A leucine at the end of a strand, followed directly by two prolines, marks this site on a single-stranded DNA-binding protein from an uncultured Caudovirales phage. The binder is a helical minibinder of 65 residues. Every structure and binding outcome here is a prediction, with no measured affinity behind it.

Target sequence: MAFKFNPNAAEDRKYVSKAGTYTATVQASKQDYLPPRADLYARITFVTSEGETVFGDLFAKPDKNGGHERLEQFLAATASDEEIKEYVAGGELEVDESFLERILARAKGRTLKVRVTERKYTKKDGTEGVAYQASFFTRLPGGPAANPF

Starting binder: MEYYDKLSEEEKHEANFQLQMFLEAYKEDNGKEPTVEDLEKIKKENPHFNEKYFMVIKEYLESKQ

Co-folded model of the target and the binder:
Amino acid sequence: MAFKFNPNAAEDRKYVSKAGTYTATVQASKQDYLPPRADLYARITFVTSEGETVFGDLFAKPDKNGGHERLEQFLAATASDEEIKEYVAGGELEVDESFLERILARAKGRTLKVRVTERKYTKKDGTEGVAYQASFFTRLPGGPAANPF
Amino acid sequence: MEYYDKLSEEEKHEANFQLQMFLEAYKEDNGKEPTVEDLEKIKKENPHFNEKYFMVIKEYLESKQ
């Protein structure tokens, strides 16, 4: 029988449990689809300066206003000055699997401010649960370089 | 016995998100909750449907059926 190794099994791993603004590092990401519509998205794992984990999501589908507000915030928060010039020079950006893969590979290990908000959901047993998610992104004054906490 | 209960904490976070988004989108498009048969059809029609999330959603719907 196989198992997935958790390299932090001996540590007291914690998740963000309070809404607010945190300094965080992009630790990991992956892409997936949301049936039934099969919308493409990327899930990002953030680790705060206090060692807590929180997830955020970037969607390929435009938001209700026809734009990509969250994606733009994320790019502005995590991109180097040269990458920002690249995005500006490219005009309209097509948000597909390869674009999301590229921007997330660039963002790994970089730091930003994330605003964590509460999200209510219905649990399997019918009761209400609360999840925390990184919903808004802001560039640090010193830029997105790796944060040595 | 339940597939969900055996998932890691990170996998549970992912599965809960996928379940919620699936139910919301389905209700928005169809005006009702899906049946297991509806889920099976969607799985067959969507090659990107992750097996892990399919199993969690199926367990949820079976518990309501």

The binder's second helix lies across the target's strands and reaches the loop that follows target L34, which holds P35, P36 and R37. The starting design serves as the current lead until another surpasses it.

The first design is H13K/A25K/Y26F. Binder H13 rests against target Y15 and F55, A25 meets target P36 and R37, and Y26 grazes P36. Following these replacements, the target is predicted to be bound about as well as by the current lead, which stays. K13 keeps both aromatic partners, probably through its hydrocarbon stem, and F26 still grazes P36. K25 touches only P36, and binder E28 loses its salt bridge to R37 at no evident net cost.

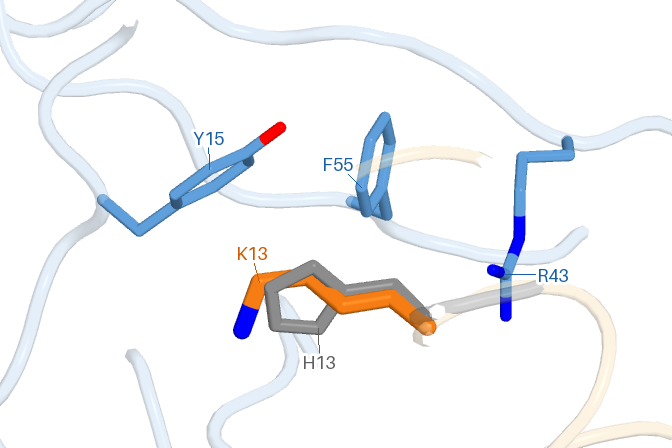
H13K beside target Y15, R43 and F55, with the old side chain gray, the new one orange and target residues blue. In every panel, a dashed line is a polar contact in that particular model; the discussion ignores those that don't recur across predictions.

In Q20N/E28D/E59S, binder Q20 starts out against target Y121 with a hydrogen bond to the K120 backbone, E28 pairs with target R37, and E59 brushes target K124. Here the replacements lower predicted binding. N20 keeps Y121 but bonds to the T122 backbone instead, while D28 and S59 have no lasting partner. The shorter side chains may lack the necessary reach.

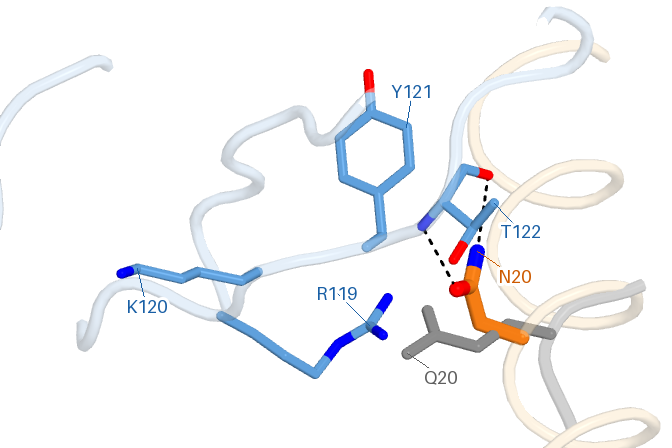
Q20N with target R119, K120, Y121 and T122.

E2A/Q20E/E28D changes the same Q20 and E28, along with binder E2, which forms a salt bridge with target K124. Per the calculation, this set appears to compromise binding. E20 trades K120 and Y121 for a salt bridge with target R119, while A2 and D28 lose touch with the target. The new charge pair apparently cannot offset what is given up.

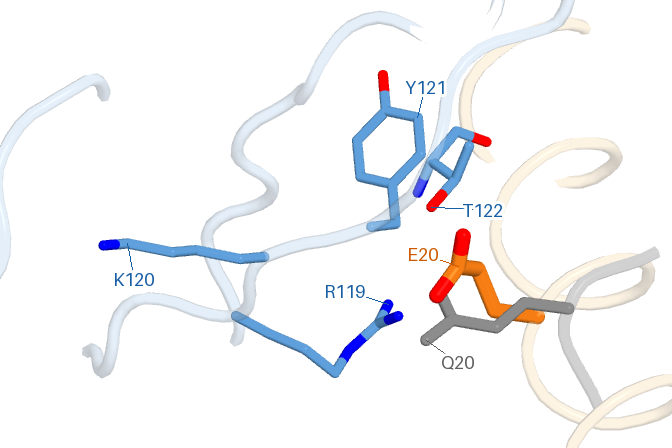
Q20E with target R119, K120, Y121 and T122.

M21K/F49I/E59V replaces binder M21, which lies against target L34, F49, which lies against P35, and E59, at the fringe near K124. This variant's affinity is estimated to be far lower than that of the current lead. It cannot be placed reliably on the target, so its contacts are unknown. A charge beside L34 and the loss of a ring against proline are both plausible causes.

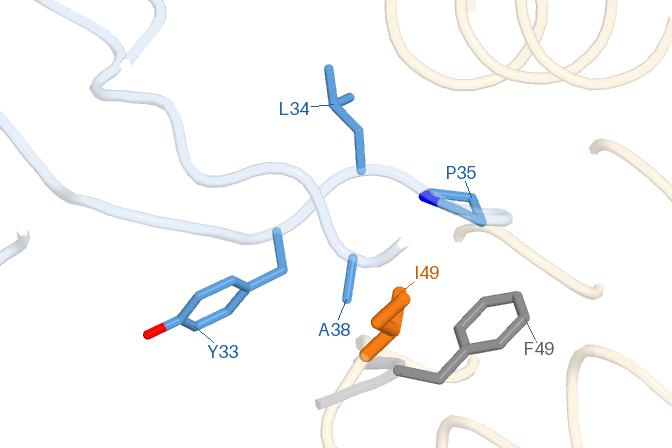
F49I with target Y33, L34, P35 and A38.

F17Y/M21I/F22L alters the middle of the second helix. Binder F17 sits among target L34, Y41, R43, D57 and F59, M21 adjoins L34, and F22 covers P35 and P36. Following these replacements, the model expects weaker binding than with the current lead. Y17 touches only L34 and R119, I21 keeps L34, and L22 scarcely reaches the prolines. Poorer coverage of both the strands and the loop probably explains the loss.

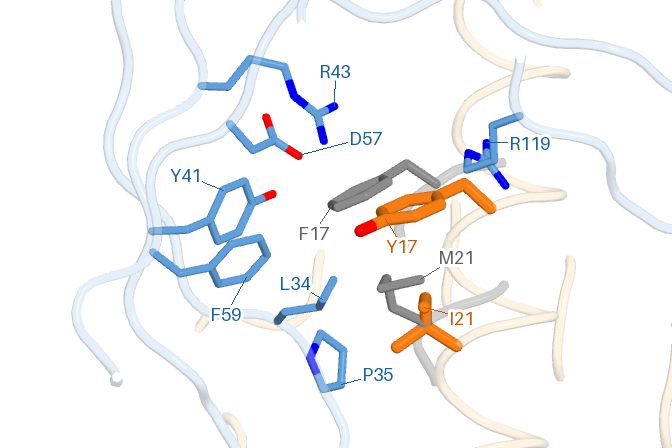
F17Y and M21I with target L34, P35, Y41, R43, D57, F59 and R119.

H13R/M21Y/E62K again replaces binder H13, against target Y15 and F55, and M21, against L34, together with E62, which has no regular target partner. Here the replacements raise predicted binding, and the design becomes the current lead. R13 keeps the histidine's partners, and K62 stays out of contact. Y21 retains L34, adds target P35 and D39, and hydrogen-bonds to D39 and K61. A ring with a polar tip suits this boundary between nonpolar and charged surface, making Y21 the likeliest contributor, though it is not tested alone.

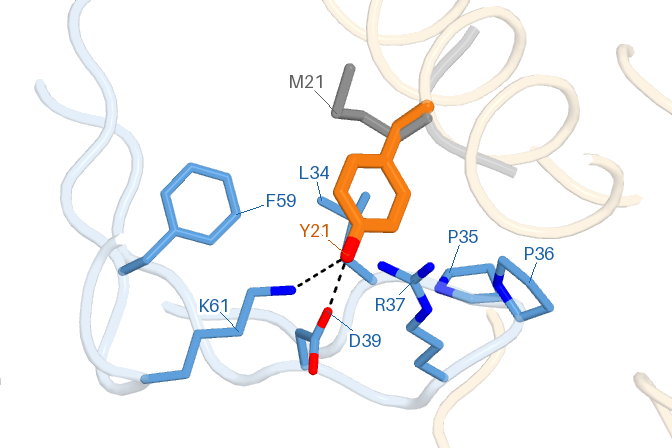
M21Y with target L34, P35, P36, R37, D39, F59 and K61.

In L7V/E10K/Y26Q, binder L7 and Y26 only skim target N8 and P36, respectively. Binder E10 forms a salt bridge with the target's R13, a backbone hydrogen bond with Y15 and a contact with F55. Per the model, the set appears to compromise binding severely. No dependable arrangement of the complex emerges. Lysine at position 10 would face a like charge on target R13, a reasonable suspect, although the other replacements could disturb the binder's fold.

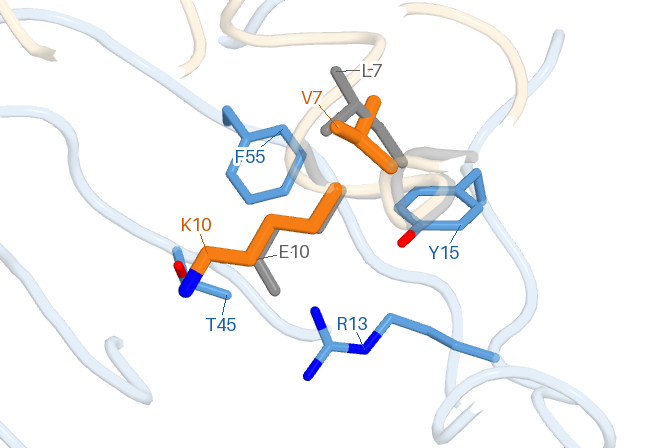
E10K and L7V, with the variant overlaid on the earlier design's pose, near target R13, Y15, T45 and F55.

F17Y/E28I/I42A changes binder F17 in its hollow on the strands, E28 opposite target R37, and I42 against target P36. The variant's affinity is estimated to be far below that of the current lead. Y17 hydrogen-bonds to target D57 and touches L34, R43 and R119, but leaves Y41 and F59. I28 loses the salt bridge, while A42 still meets P36. Both designs containing Y17 give up Y41 and F59, suggesting that the hydroxyl displaces the ring.

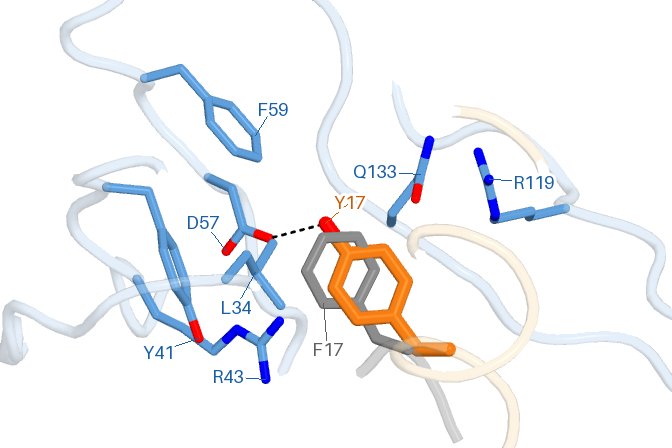
F17Y with target L34, Y41, R43, D57, F59, R119 and Q133.

E9D/Y21M/K32D restores methionine where binder Y21 bonds to target D39 and K61. Binder E9 leans on target Y15 and makes a backbone hydrogen bond with target E11, while K32 lies off the interface. Following these replacements, the target is predicted to be bound less well than by the current lead. M21 touches L34 and F59 but cannot supply the tyrosine's hydrogen bonds, D9 hardly reaches Y15, and binder D32 has no partner. This supports a role for Y21, though shortening E9 may also cost something.

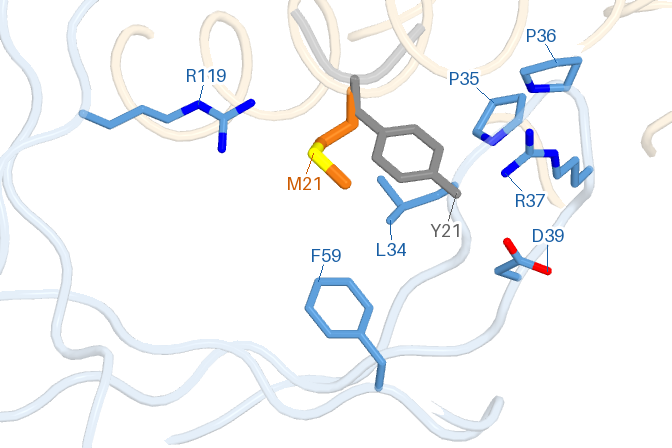
Y21M with target L34, P35, P36, R37, D39, F59 and R119.

E14D/F17Q/F49M replaces binder F17 on the strands, F49 against target P35, and E14. That glutamate pairs with target K30, hydrogen-bonds to Y41 and touches R43, but also lies near the like charge of target D32. Here the replacements sharply lower predicted binding. The model finds no convincing placement for the binder. Removing both aromatic rings probably strips away important packing, while D14 retains the negative charge.

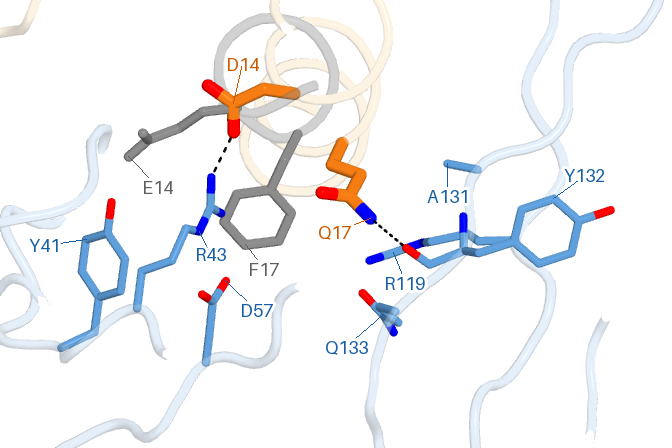
F17Q and E14D with target Y41, R43, D57, R119, A131, Y132 and Q133.

E14T changes only that binder glutamate, with its attraction to target K30 and its proximity to target D32. Per the calculation, E14T appears to boost binding, and it joins the current lead. T14 hydrogen-bonds to target R43, and binder Q18 gains a hydrogen bond to D32. The gain belongs to this replacement despite the lost salt bridge. A small neutral side chain probably relieves repulsion and lets Q18 engage the aspartate.

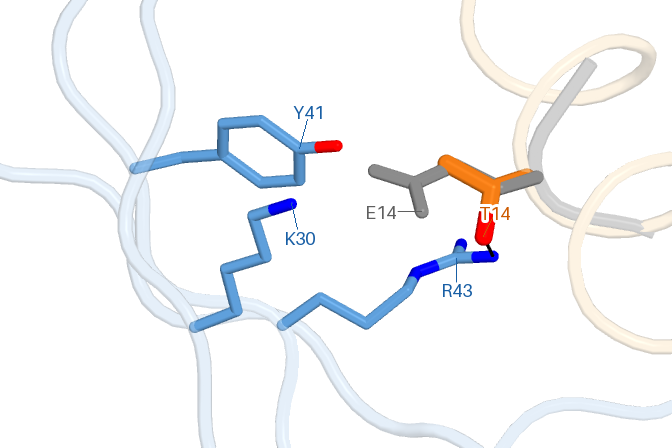
E14T with target K30, Y41 and R43.

F22Y adds a hydroxyl to the binder ring covering target P35 and P36. The variant's affinity is estimated to be close to that of the current lead, which is kept. Y22 covers the same prolines and gains no hydrogen bond to the target, so the ring seems to do the work.

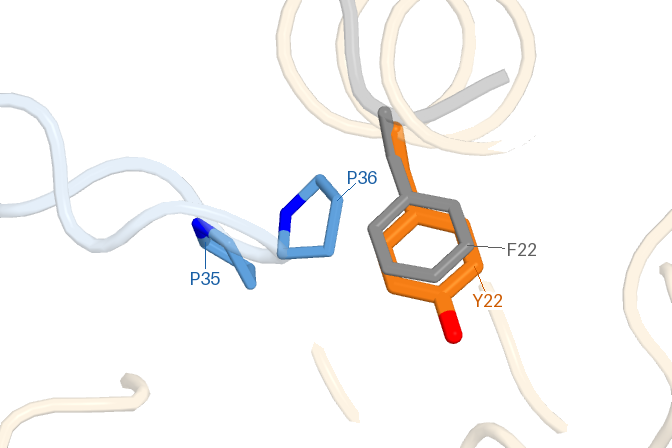
F22Y with target P35 and P36.

In Y26F/E45K/H48N, binder Y26 grazes target P36, E45 has no consistent partner, and H48 rests on target Y33. Following these replacements, the target is predicted to be bound better than by the current lead, and this design takes its place. F26 still grazes P36, K45 stays out of contact, and N48 only brushes target D32 and Y33. The added contacts lie elsewhere: binder F49 meets Y33, N46 meets A38, and Y21 meets F59. The binder may settle more closely, but no single replacement can be credited.

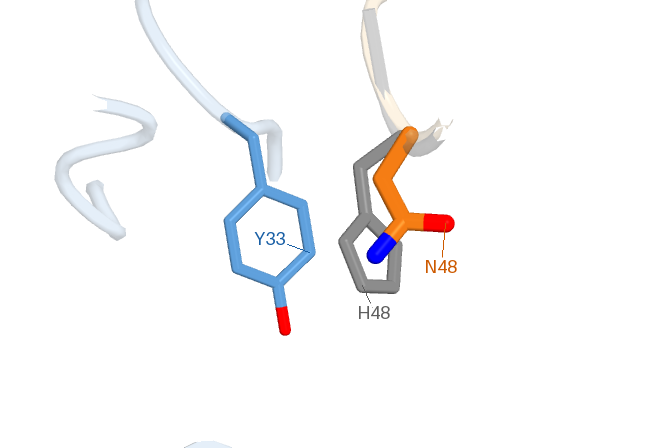
H48N with target Y33.

E10D/F22D/N48K shortens binder E10, the partner of target R13, Y15 and F55. It also replaces F22 over the prolines and N48 at the edge of Y33. Here the replacements greatly lower predicted binding. The binder shifts, D10 keeps only a hydrogen bond to Y15, D22 scarcely touches the loop, and F17 leaves target L34. K48 meets Y33 and forms a salt bridge with target E97. Carboxylate is a poor match for proline rings, which, with the lost R13 pairing, may explain the decline.

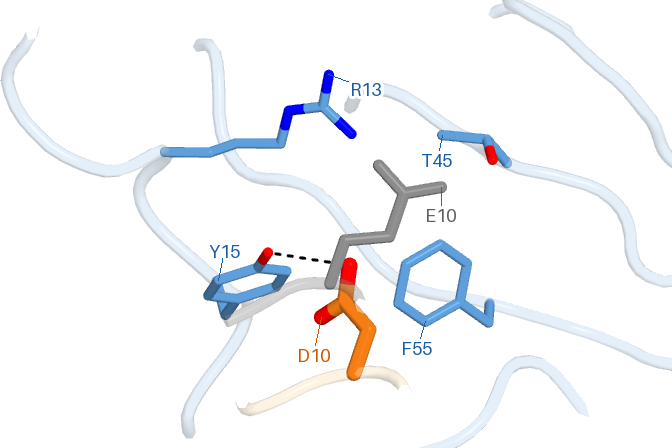
E10D with target R13, Y15, T45 and F55.

F22W enlarges the binder ring lying over target P35 and P36. Per the model, this replacement alone appears to compromise binding severely. W22 still touches both prolines, binder F49 gains P36, and E10 loses its backbone hydrogen bond to target Y15. These small changes do not explain so large a drop, though the bulkier indole may strain the fit.

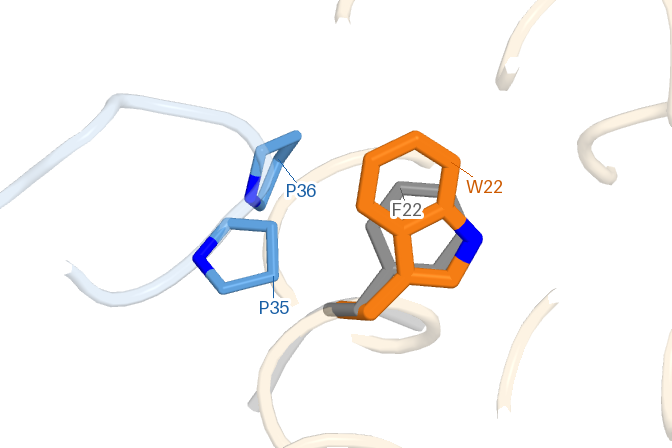
F22W with target P35 and P36.

E9R/Y21F/I42V replaces binder E9 against target Y15, I42 against P36, and Y21, which touches L34 and F59 and bonds to D39 and K61. The variant's affinity is estimated to be far lower than that of the current lead. R9 keeps Y15 and bonds to the backbone of target E11 and R13, and V42 keeps P36. F21 lies against L34, P35 and P36, without F59 or the hydrogen bonds. As with Y21M, the missing hydroxyl is a likely but unisolated cause.

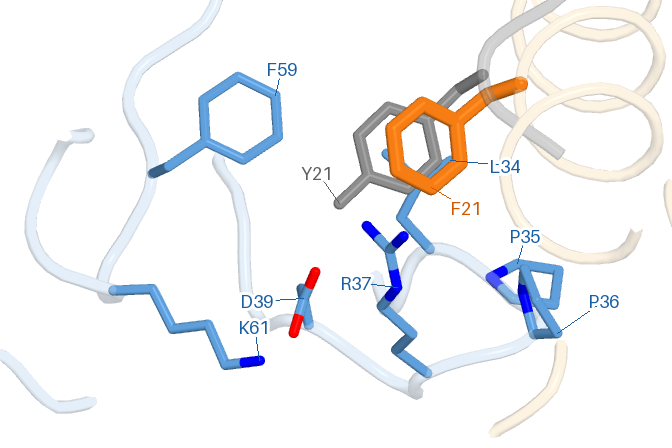
Y21F with target L34, P35, P36, R37, D39, F59 and K61.

The best design overall carries H13R/E14T/M21Y/Y26F/E45K/H48N/E62K. It is predicted to bind far better than the starting design, with a confidently modelled interface.

Final binder: MEYYDKLSEEEKRTANFQLQYFLEAFKEDNGKEPTVEDLEKIKKKNPNFNEKYFMVIKEYLKSKQ

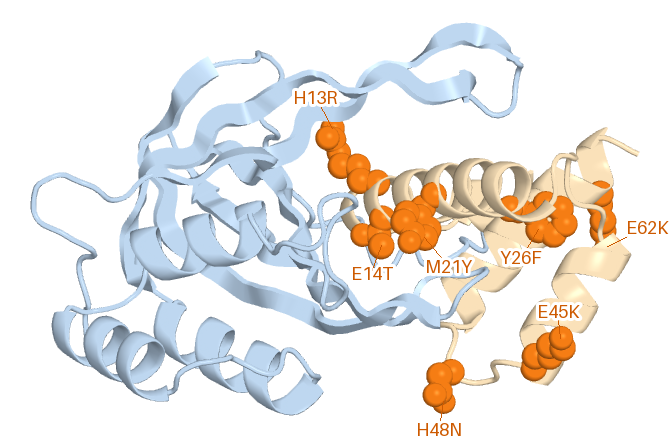
The whole final complex, with the target pale blue, the binder pale orange and side chains that differ from the start as orange spheres.

The predictions favor a binder that surrounds target L34 and its neighboring prolines with well-sized aromatic rings. That means phenylalanine at binder position 17 against L34, Y41, R43 and D57, tyrosine at 21 to reach D39 and K61, phenylalanine or tyrosine at 22 over P35 and P36, and phenylalanine at 49 alongside Y33 and P35. Around this core they favor a small neutral threonine at 14, glutamine at 18 for target D32 and Y41, and glutamine at 20 against Y121. Full-length glutamates at 10 and 28 suit target R13 and R37.

The clearest things to avoid, each isolated by a single replacement, are tryptophan at 22 and glutamate at 14, near target D32. Evidence from combined replacements also argues against a hydroxyl at 17, losing the hydroxyl at 21, placing charges against L34 or the prolines, and shortening or reversing the acid at 10.